Q: What is the target, and where does the binder sit?

A: It is a hemerythrin-like domain-containing protein from Bacillota. A minibinder lays its second and third helices across a mostly helical site that includes the target's N-terminus. All structures and outcomes here come from a computational model and remain unconfirmed by experiment.

Q: Here is the target sequence: MLWKETYALGVPLIDGQHKELFSRVEAFFQVLRSKDTWEEKIPKLNETLEFMKGYVVEHFRDEEEYQKRINYPGYEAHEQIHSSMVQYVLEVSKEFEEAADNSEKLMQQFGGKLLAWLINHVAAEDQRIADYAKKEGGKVNGR

And here is the starting binder: NNMTRKEKTLKKLRKLRKQLKKKEPDIAFRLSYLIFYFEHTDIPDDDDESYGMADRTIKILEKYV

The first variant mutates the binder with Leu34→Ser + Thr41→Val + Tyr64→His. What happens?

A: Leu34 rests on target Gly112 and Ala116, while Thr41 and Tyr64 hydrogen-bond to target Gln109 and Thr6. The modelled interaction gets much weaker. Serine bonds to the Gly112 backbone but leaves Ala116, and both original hydrogen bonds disappear. Lost nonpolar cover and lost bonds may each contribute.

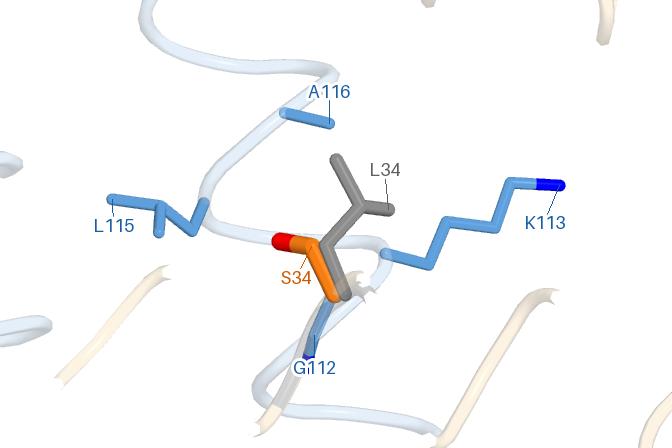
Leu34→Ser near Gly112 and Ala116, with the old side chain gray, the new one orange and target residues blue. Dashes in these pictures mark polar contacts in a single prediction; the text counts only contacts that most of the models share.

Q: What about Tyr37→Phe + Glu49→Tyr?

A: Tyr37 lies against target Gln109 and Lys113; Glu49 has no lasting partner. This pair weakens the modelled interaction. Phe37 keeps the same neighbours and Tyr49 adds a hydrogen bond to target Trp117, so the contacts leave the decline unexplained.

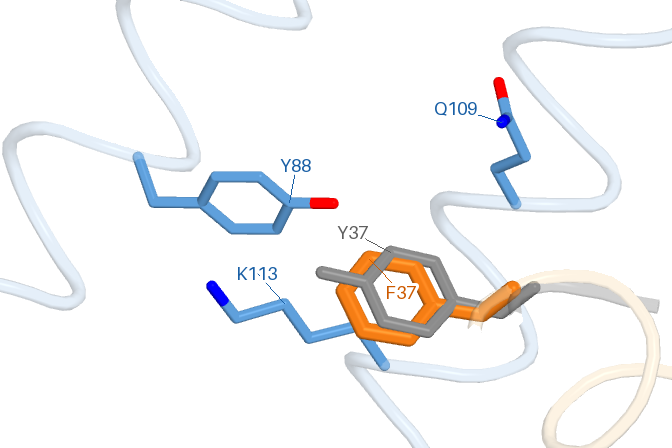
Tyr37→Phe with target Tyr88, Gln109 and Lys113.

Q: And Ile27→Val + Phe36→Trp + Met53→Gln?

A: Ile27 grazes target Leu2 and Lys4. Phe36 meets target Lys105, Gln108 and Gln109, and Met53 meets Ala116, Trp117 and Asn120. The modelled interaction is far weaker, with no reliable placement of the binder. Tryptophan may be too bulky, but no mutation can be singled out.

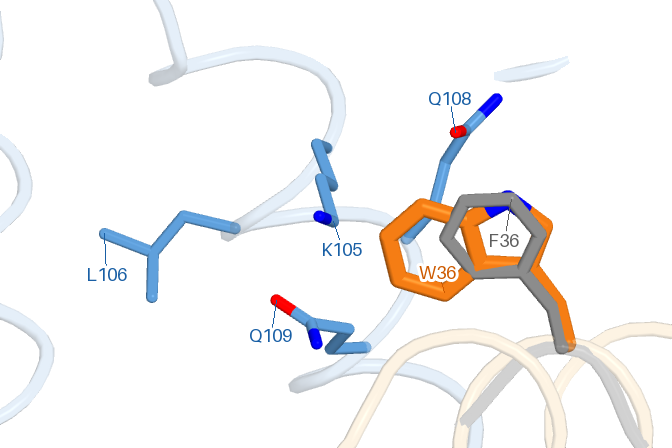
Phe36→Trp laid onto the earlier pose, near target Lys105, Gln108 and Gln109.

Q: How does Arg30→Tyr + Tyr37→Phe fare?

A: Arg30 touches target Leu2 and Phe29, close to the target's likewise positive Arg33; Tyr37 lies on Gln109 and Lys113. The modelled interaction gets much stronger, making this the running best. Tyr30 keeps the packing and hydrogen-bonds to target Glu26, while binder Asp26 gains a salt bridge with Arg33. Phe37's partners are unchanged, so relieving repulsion at position 30 is a plausible, though not isolated, cause.

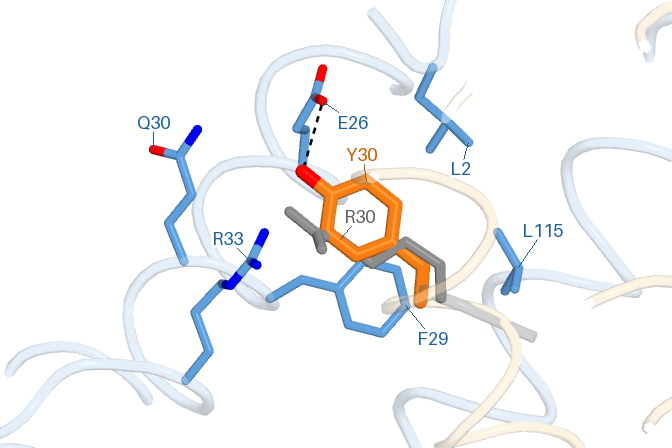
Arg30→Tyr among target Leu2, Glu26, Phe29 and Arg33.

Q: Building on that, what does Glu24→Leu + Phe29→Trp do?

A: Glu24 forms a salt bridge with target Lys4, and binder Phe29 leans on target Arg33. The result is a weaker modelled interaction. Leucine still touches Lys4 and tryptophan also reaches the target's Phe29, but the salt bridges from Glu24 and binder Asp26 vanish. Extra packing apparently cannot replace them.

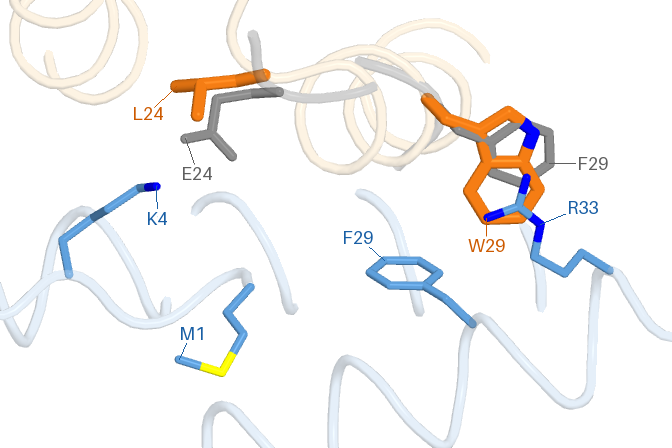
Phe29→Trp + Glu24→Leu with target Lys4, Phe29 and Arg33.

Q: Suppose the variant is Met53→Gln + Arg56→Asn + Tyr64→Asp?

A: Met53 spans target Lys113, Ala116, Trp117 and Asn120. Arg56 hydrogen-bonds to Asn120, and Tyr64 touches target Lys4 and bonds to Thr6. The modelled interaction stays about level, so nothing is kept. Gln53 and binder Ser50 gain hydrogen bonds to Lys113, and Asn56 still holds Asn120, but Asp64 scarcely reaches Lys4. Gains and losses may cancel.

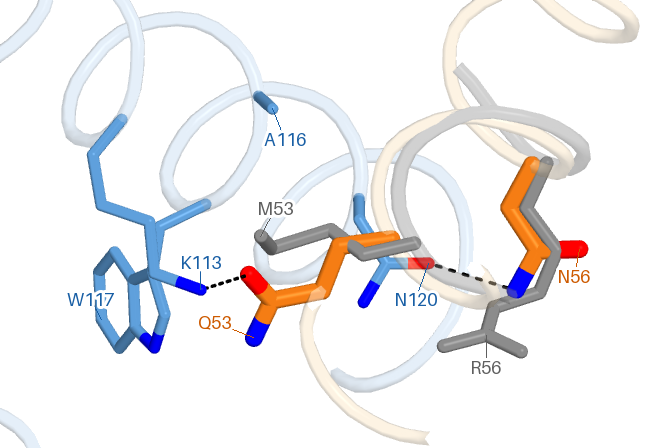
Met53→Gln + Arg56→Asn with target Lys113, Trp117 and Asn120.

Q: What follows from Arg56→Ser + Leu61→Trp?

A: Arg56 bonds to target Asn120, and Leu61 sits on target Ile119. The modelled interaction weakens sharply. Serine keeps the bond, and tryptophan adds contacts with target Leu2, Tyr7 and Leu115. However, binder Asp26 loses its salt bridge and Tyr30 its packing on target Glu26, suggesting that the large ring disturbs the neighbouring helix.

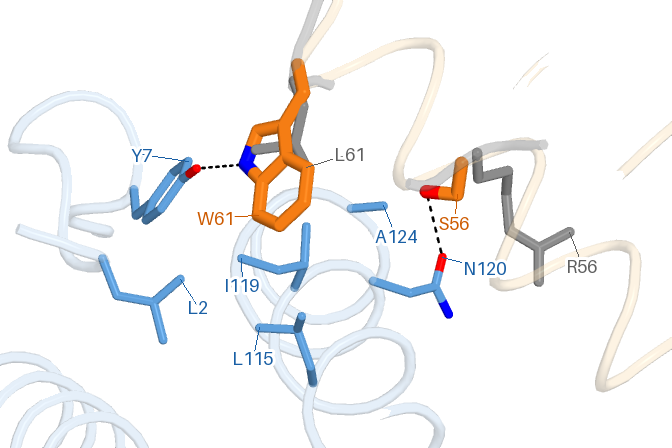
Leu61→Trp + Arg56→Ser near target Leu2, Tyr7, Ile119 and Asn120.

Q: And Phe29→Gln + Thr57→Tyr?

A: Binder Phe29 touches target Arg33; Thr57 contacts target Ile119 and bonds to the Ala116 backbone. The modelled interaction becomes much weaker, and the binder's position is uncertain. Threonine sits close against the target helix, where a tyrosine probably lacks room, although Gln29 may contribute.

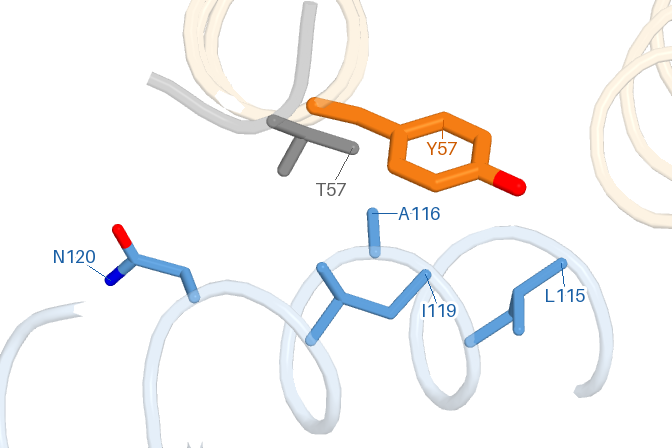
Thr57→Tyr with target Ala116, Ile119 and Asn120.

Q: What comes of Asp45→Glu + Arg56→Asn + Tyr64→Leu?

A: Asp45 is in a loop without steady target contact. Arg56 bonds to target Asn120, and Tyr64 meets target Lys4 and Thr6. There is little change in the modelled interaction. Glu45 stays free, Asn56 keeps the bond, and Leu64 retains only Lys4, so the Thr6 hydrogen bond seems dispensable.

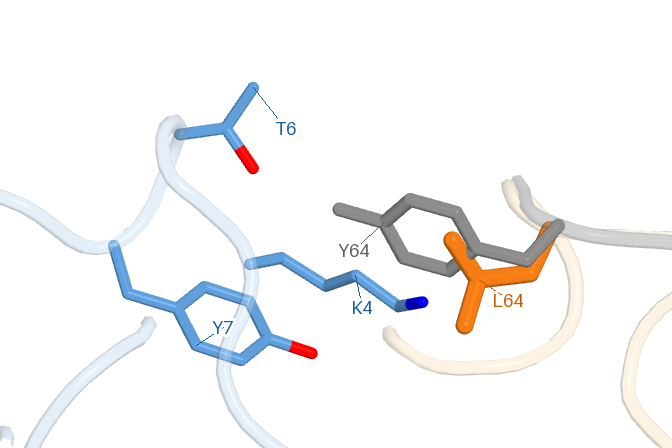
Tyr64→Leu beside target Lys4, Thr6 and Tyr7.

Q: Tyr30→Phe + Tyr33→Phe removes two hydroxyls. With what effect?

A: Tyr30 packs against target Leu2 and Phe29 and bonds to Glu26; Tyr33 lies on target Phe29, Leu32 and Gln108. The modelled interaction gets far weaker. Both rings keep their packing, but the Glu26 bond and binder Asp26's salt bridge go. That points to Tyr30's hydroxyl, without excluding Tyr33's.

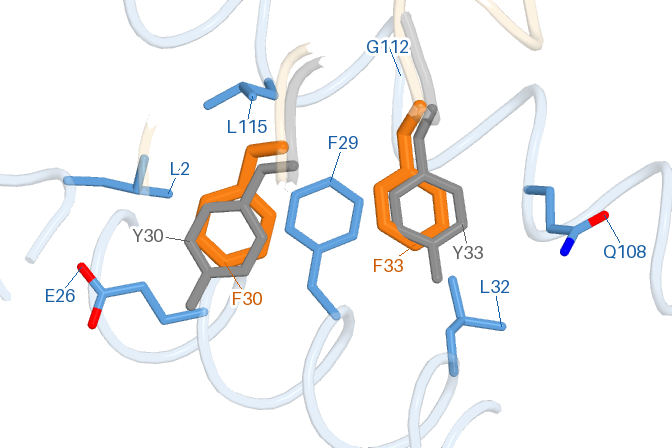
Tyr30→Phe + Tyr33→Phe with target Glu26, Phe29, Leu32 and Gln108.

Q: How about Phe29→Glu + Ile43→Val + Tyr64→Leu?

A: Binder Phe29 rests on target Arg33, Ile43 has no regular partner, and Tyr64 meets target Lys4 and Thr6. The modelled interaction is essentially unchanged. Glu29 forms a salt bridge with Arg33, Val43 stays clear, and Leu64 keeps Lys4. Opposite charge appears a fair substitute for a ring at position 29.

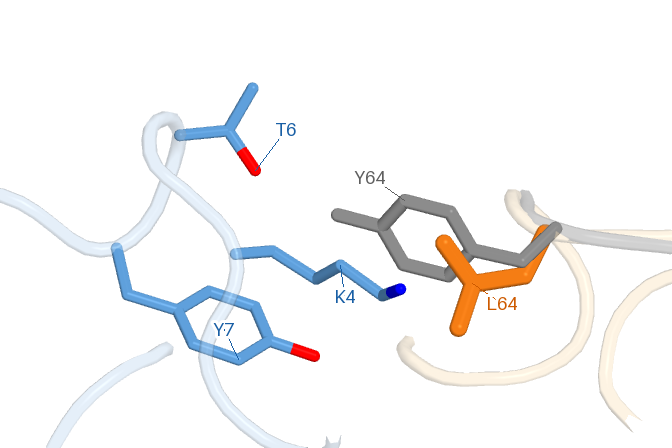
Tyr64→Leu with target Lys4, Thr6 and Tyr7.

Q: And Phe29→Glu + Leu34→Lys + His40→Gly?

A: Binder Phe29 touches target Arg33, Leu34 covers target Gly112 and Ala116, and His40 contacts target Lys105 and Gln109. A much weaker modelled interaction results, with no dependable arrangement. Since Glu29 is tolerated elsewhere, suspicion falls on lysine's charge over a nonpolar patch, or on glycine removing packing and loosening the helix.

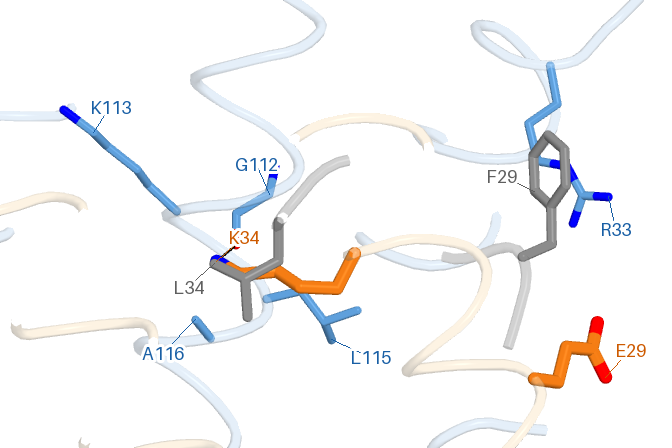
Leu34→Lys + Phe29→Glu near target Arg33, Gly112 and Ala116.

Q: What does Asp26→Ser + Arg56→Tyr + Tyr64→Arg do?

A: Asp26 pairs with target Arg33, despite the similarly charged target Glu26 nearby. Arg56 bonds to target Asn120, and Tyr64 meets Lys4 and Thr6. The modelled interaction weakens greatly. The binder shifts: Ser26 loses contact, Tyr56 only brushes Asn120, Arg64 only brushes target Tyr7, and binder Glu24 releases Lys4. Losing several polar anchors together is the likely cause.

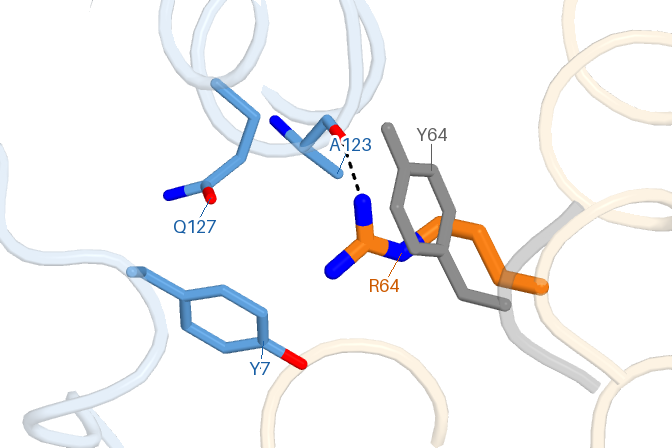
Tyr64→Arg, with the old binder laid onto the new pose, near target Tyr7, Ala123 and Gln127.

Q: What happens with Leu13→Val + Met53→Gln + Arg56→Asn?

A: Leu13, in the first helix, has no steady target contact. Met53 spans target Lys113, Ala116, Trp117 and Asn120, and Arg56 bonds to Asn120. The modelled interaction gets stronger, and this becomes the running best. Gln53 and binder Ser50 bond to Lys113, Asn56 holds Asn120, and binder Phe37 and His40 gain packing. The same two amides make no net difference alongside Asp64, so keeping Tyr64 may matter, or Val13 may help indirectly.

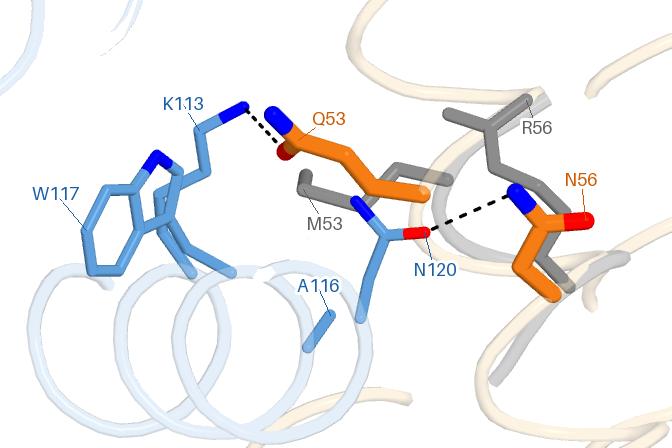
Met53→Gln + Arg56→Asn beside target Lys113, Ala116, Trp117 and Asn120.

Q: From there, what about Ile27→Arg + Phe29→Arg + Ile60→Tyr?

A: Ile27 touches target Leu2, binder Phe29 touches target Arg33, and Ile60 nestles among target Tyr7, Ile119 and Ala123. The modelled interaction is much weaker, and no trustworthy pose emerges. Arg29 could repel Arg33, Arg27 brings charge to a nonpolar contact, and Tyr60 may crowd its neighbours.

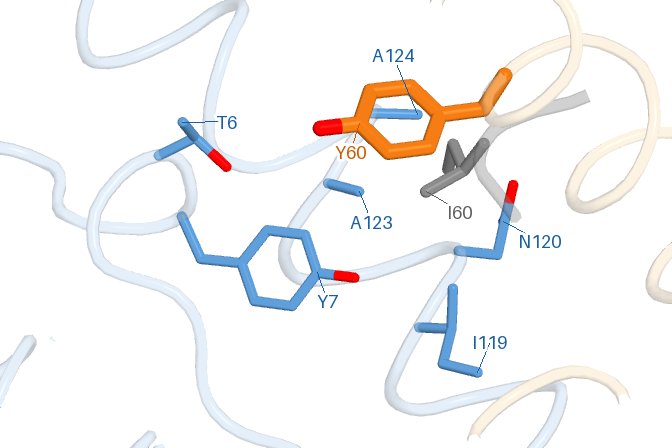
Ile60→Tyr among target Tyr7, Ile119 and Ala123.

Q: And Tyr30→Thr + Tyr33→Asp + Phe36→Tyr?

A: These three rings cover target Leu2, Phe29, Leu32 and the stretch around Gln108, with Tyr30 bonding to target Glu26 and Gln30. The mutations leave the modelled interaction far weaker and the docking unresolved. Replacing two rings with small polar groups probably strips away central packing; Tyr36's effect cannot be separated.

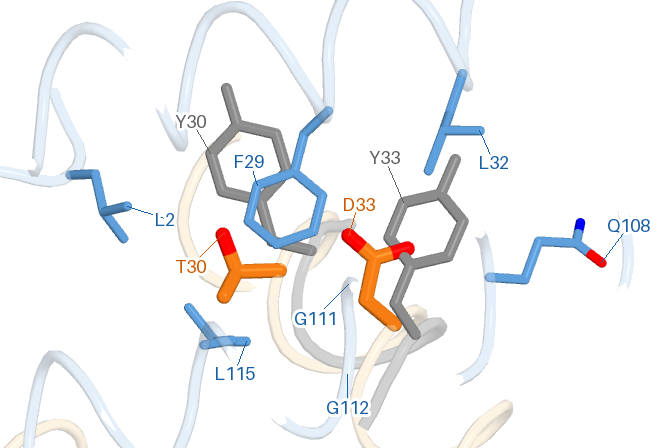
Tyr30→Thr + Tyr33→Asp laid onto the earlier pose, near target Leu2, Phe29, Leu32 and Gln108.

Q: Which design is best overall?

A: The one carrying Leu13→Val + Arg30→Tyr + Tyr37→Phe + Met53→Gln + Arg56→Asn. Its interface is confidently predicted, and its modelled interaction is much stronger than the starting binder's.

Its sequence is: NNMTRKEKTLKKVRKLRKQLKKKEPDIAFYLSYLIFFFEHTDIPDDDDESYGQADNTIKILEKYV

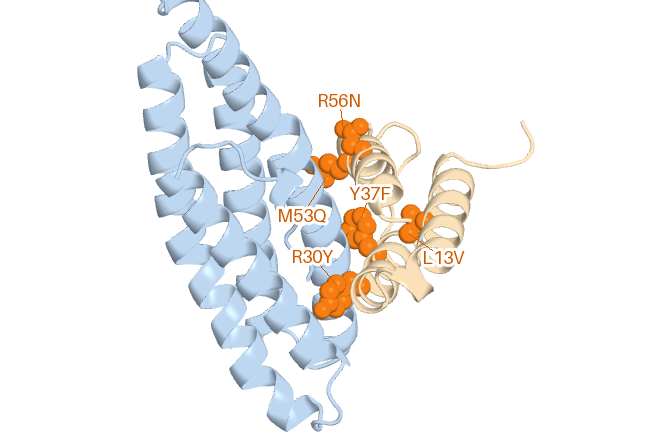
The final complex, with the target pale blue, the binder pale orange and side chains differing from the start as orange spheres.

Q: What does this target want from a binder?

A: The predictions favor an aromatic and nonpolar face on the second helix: Tyr30 and Tyr33 around target Phe29, Leu34 over target Gly112 and Ala116, and Phe36 and Phe37 beside target Gln109. Tyr30 also offers a hydroxyl to target Glu26, and acidic Glu24 and Asp26 complement target Lys4 and Arg33.

On the third helix, they favor amides at 53 and 56 facing target Lys113 and Asn120, a compact Thr57, and aliphatic Ile60 and Leu61 against target Ile119. Binder position 29 tolerates phenylalanine or glutamate, and 64 tyrosine or leucine.

They disfavor positive charge near target Arg33, polar replacements at 34, stripping the central tyrosines of their rings or hydroxyls, and bulky rings at 57, 60 or 61. Because the mutations come in groups, each single-position preference remains an inference.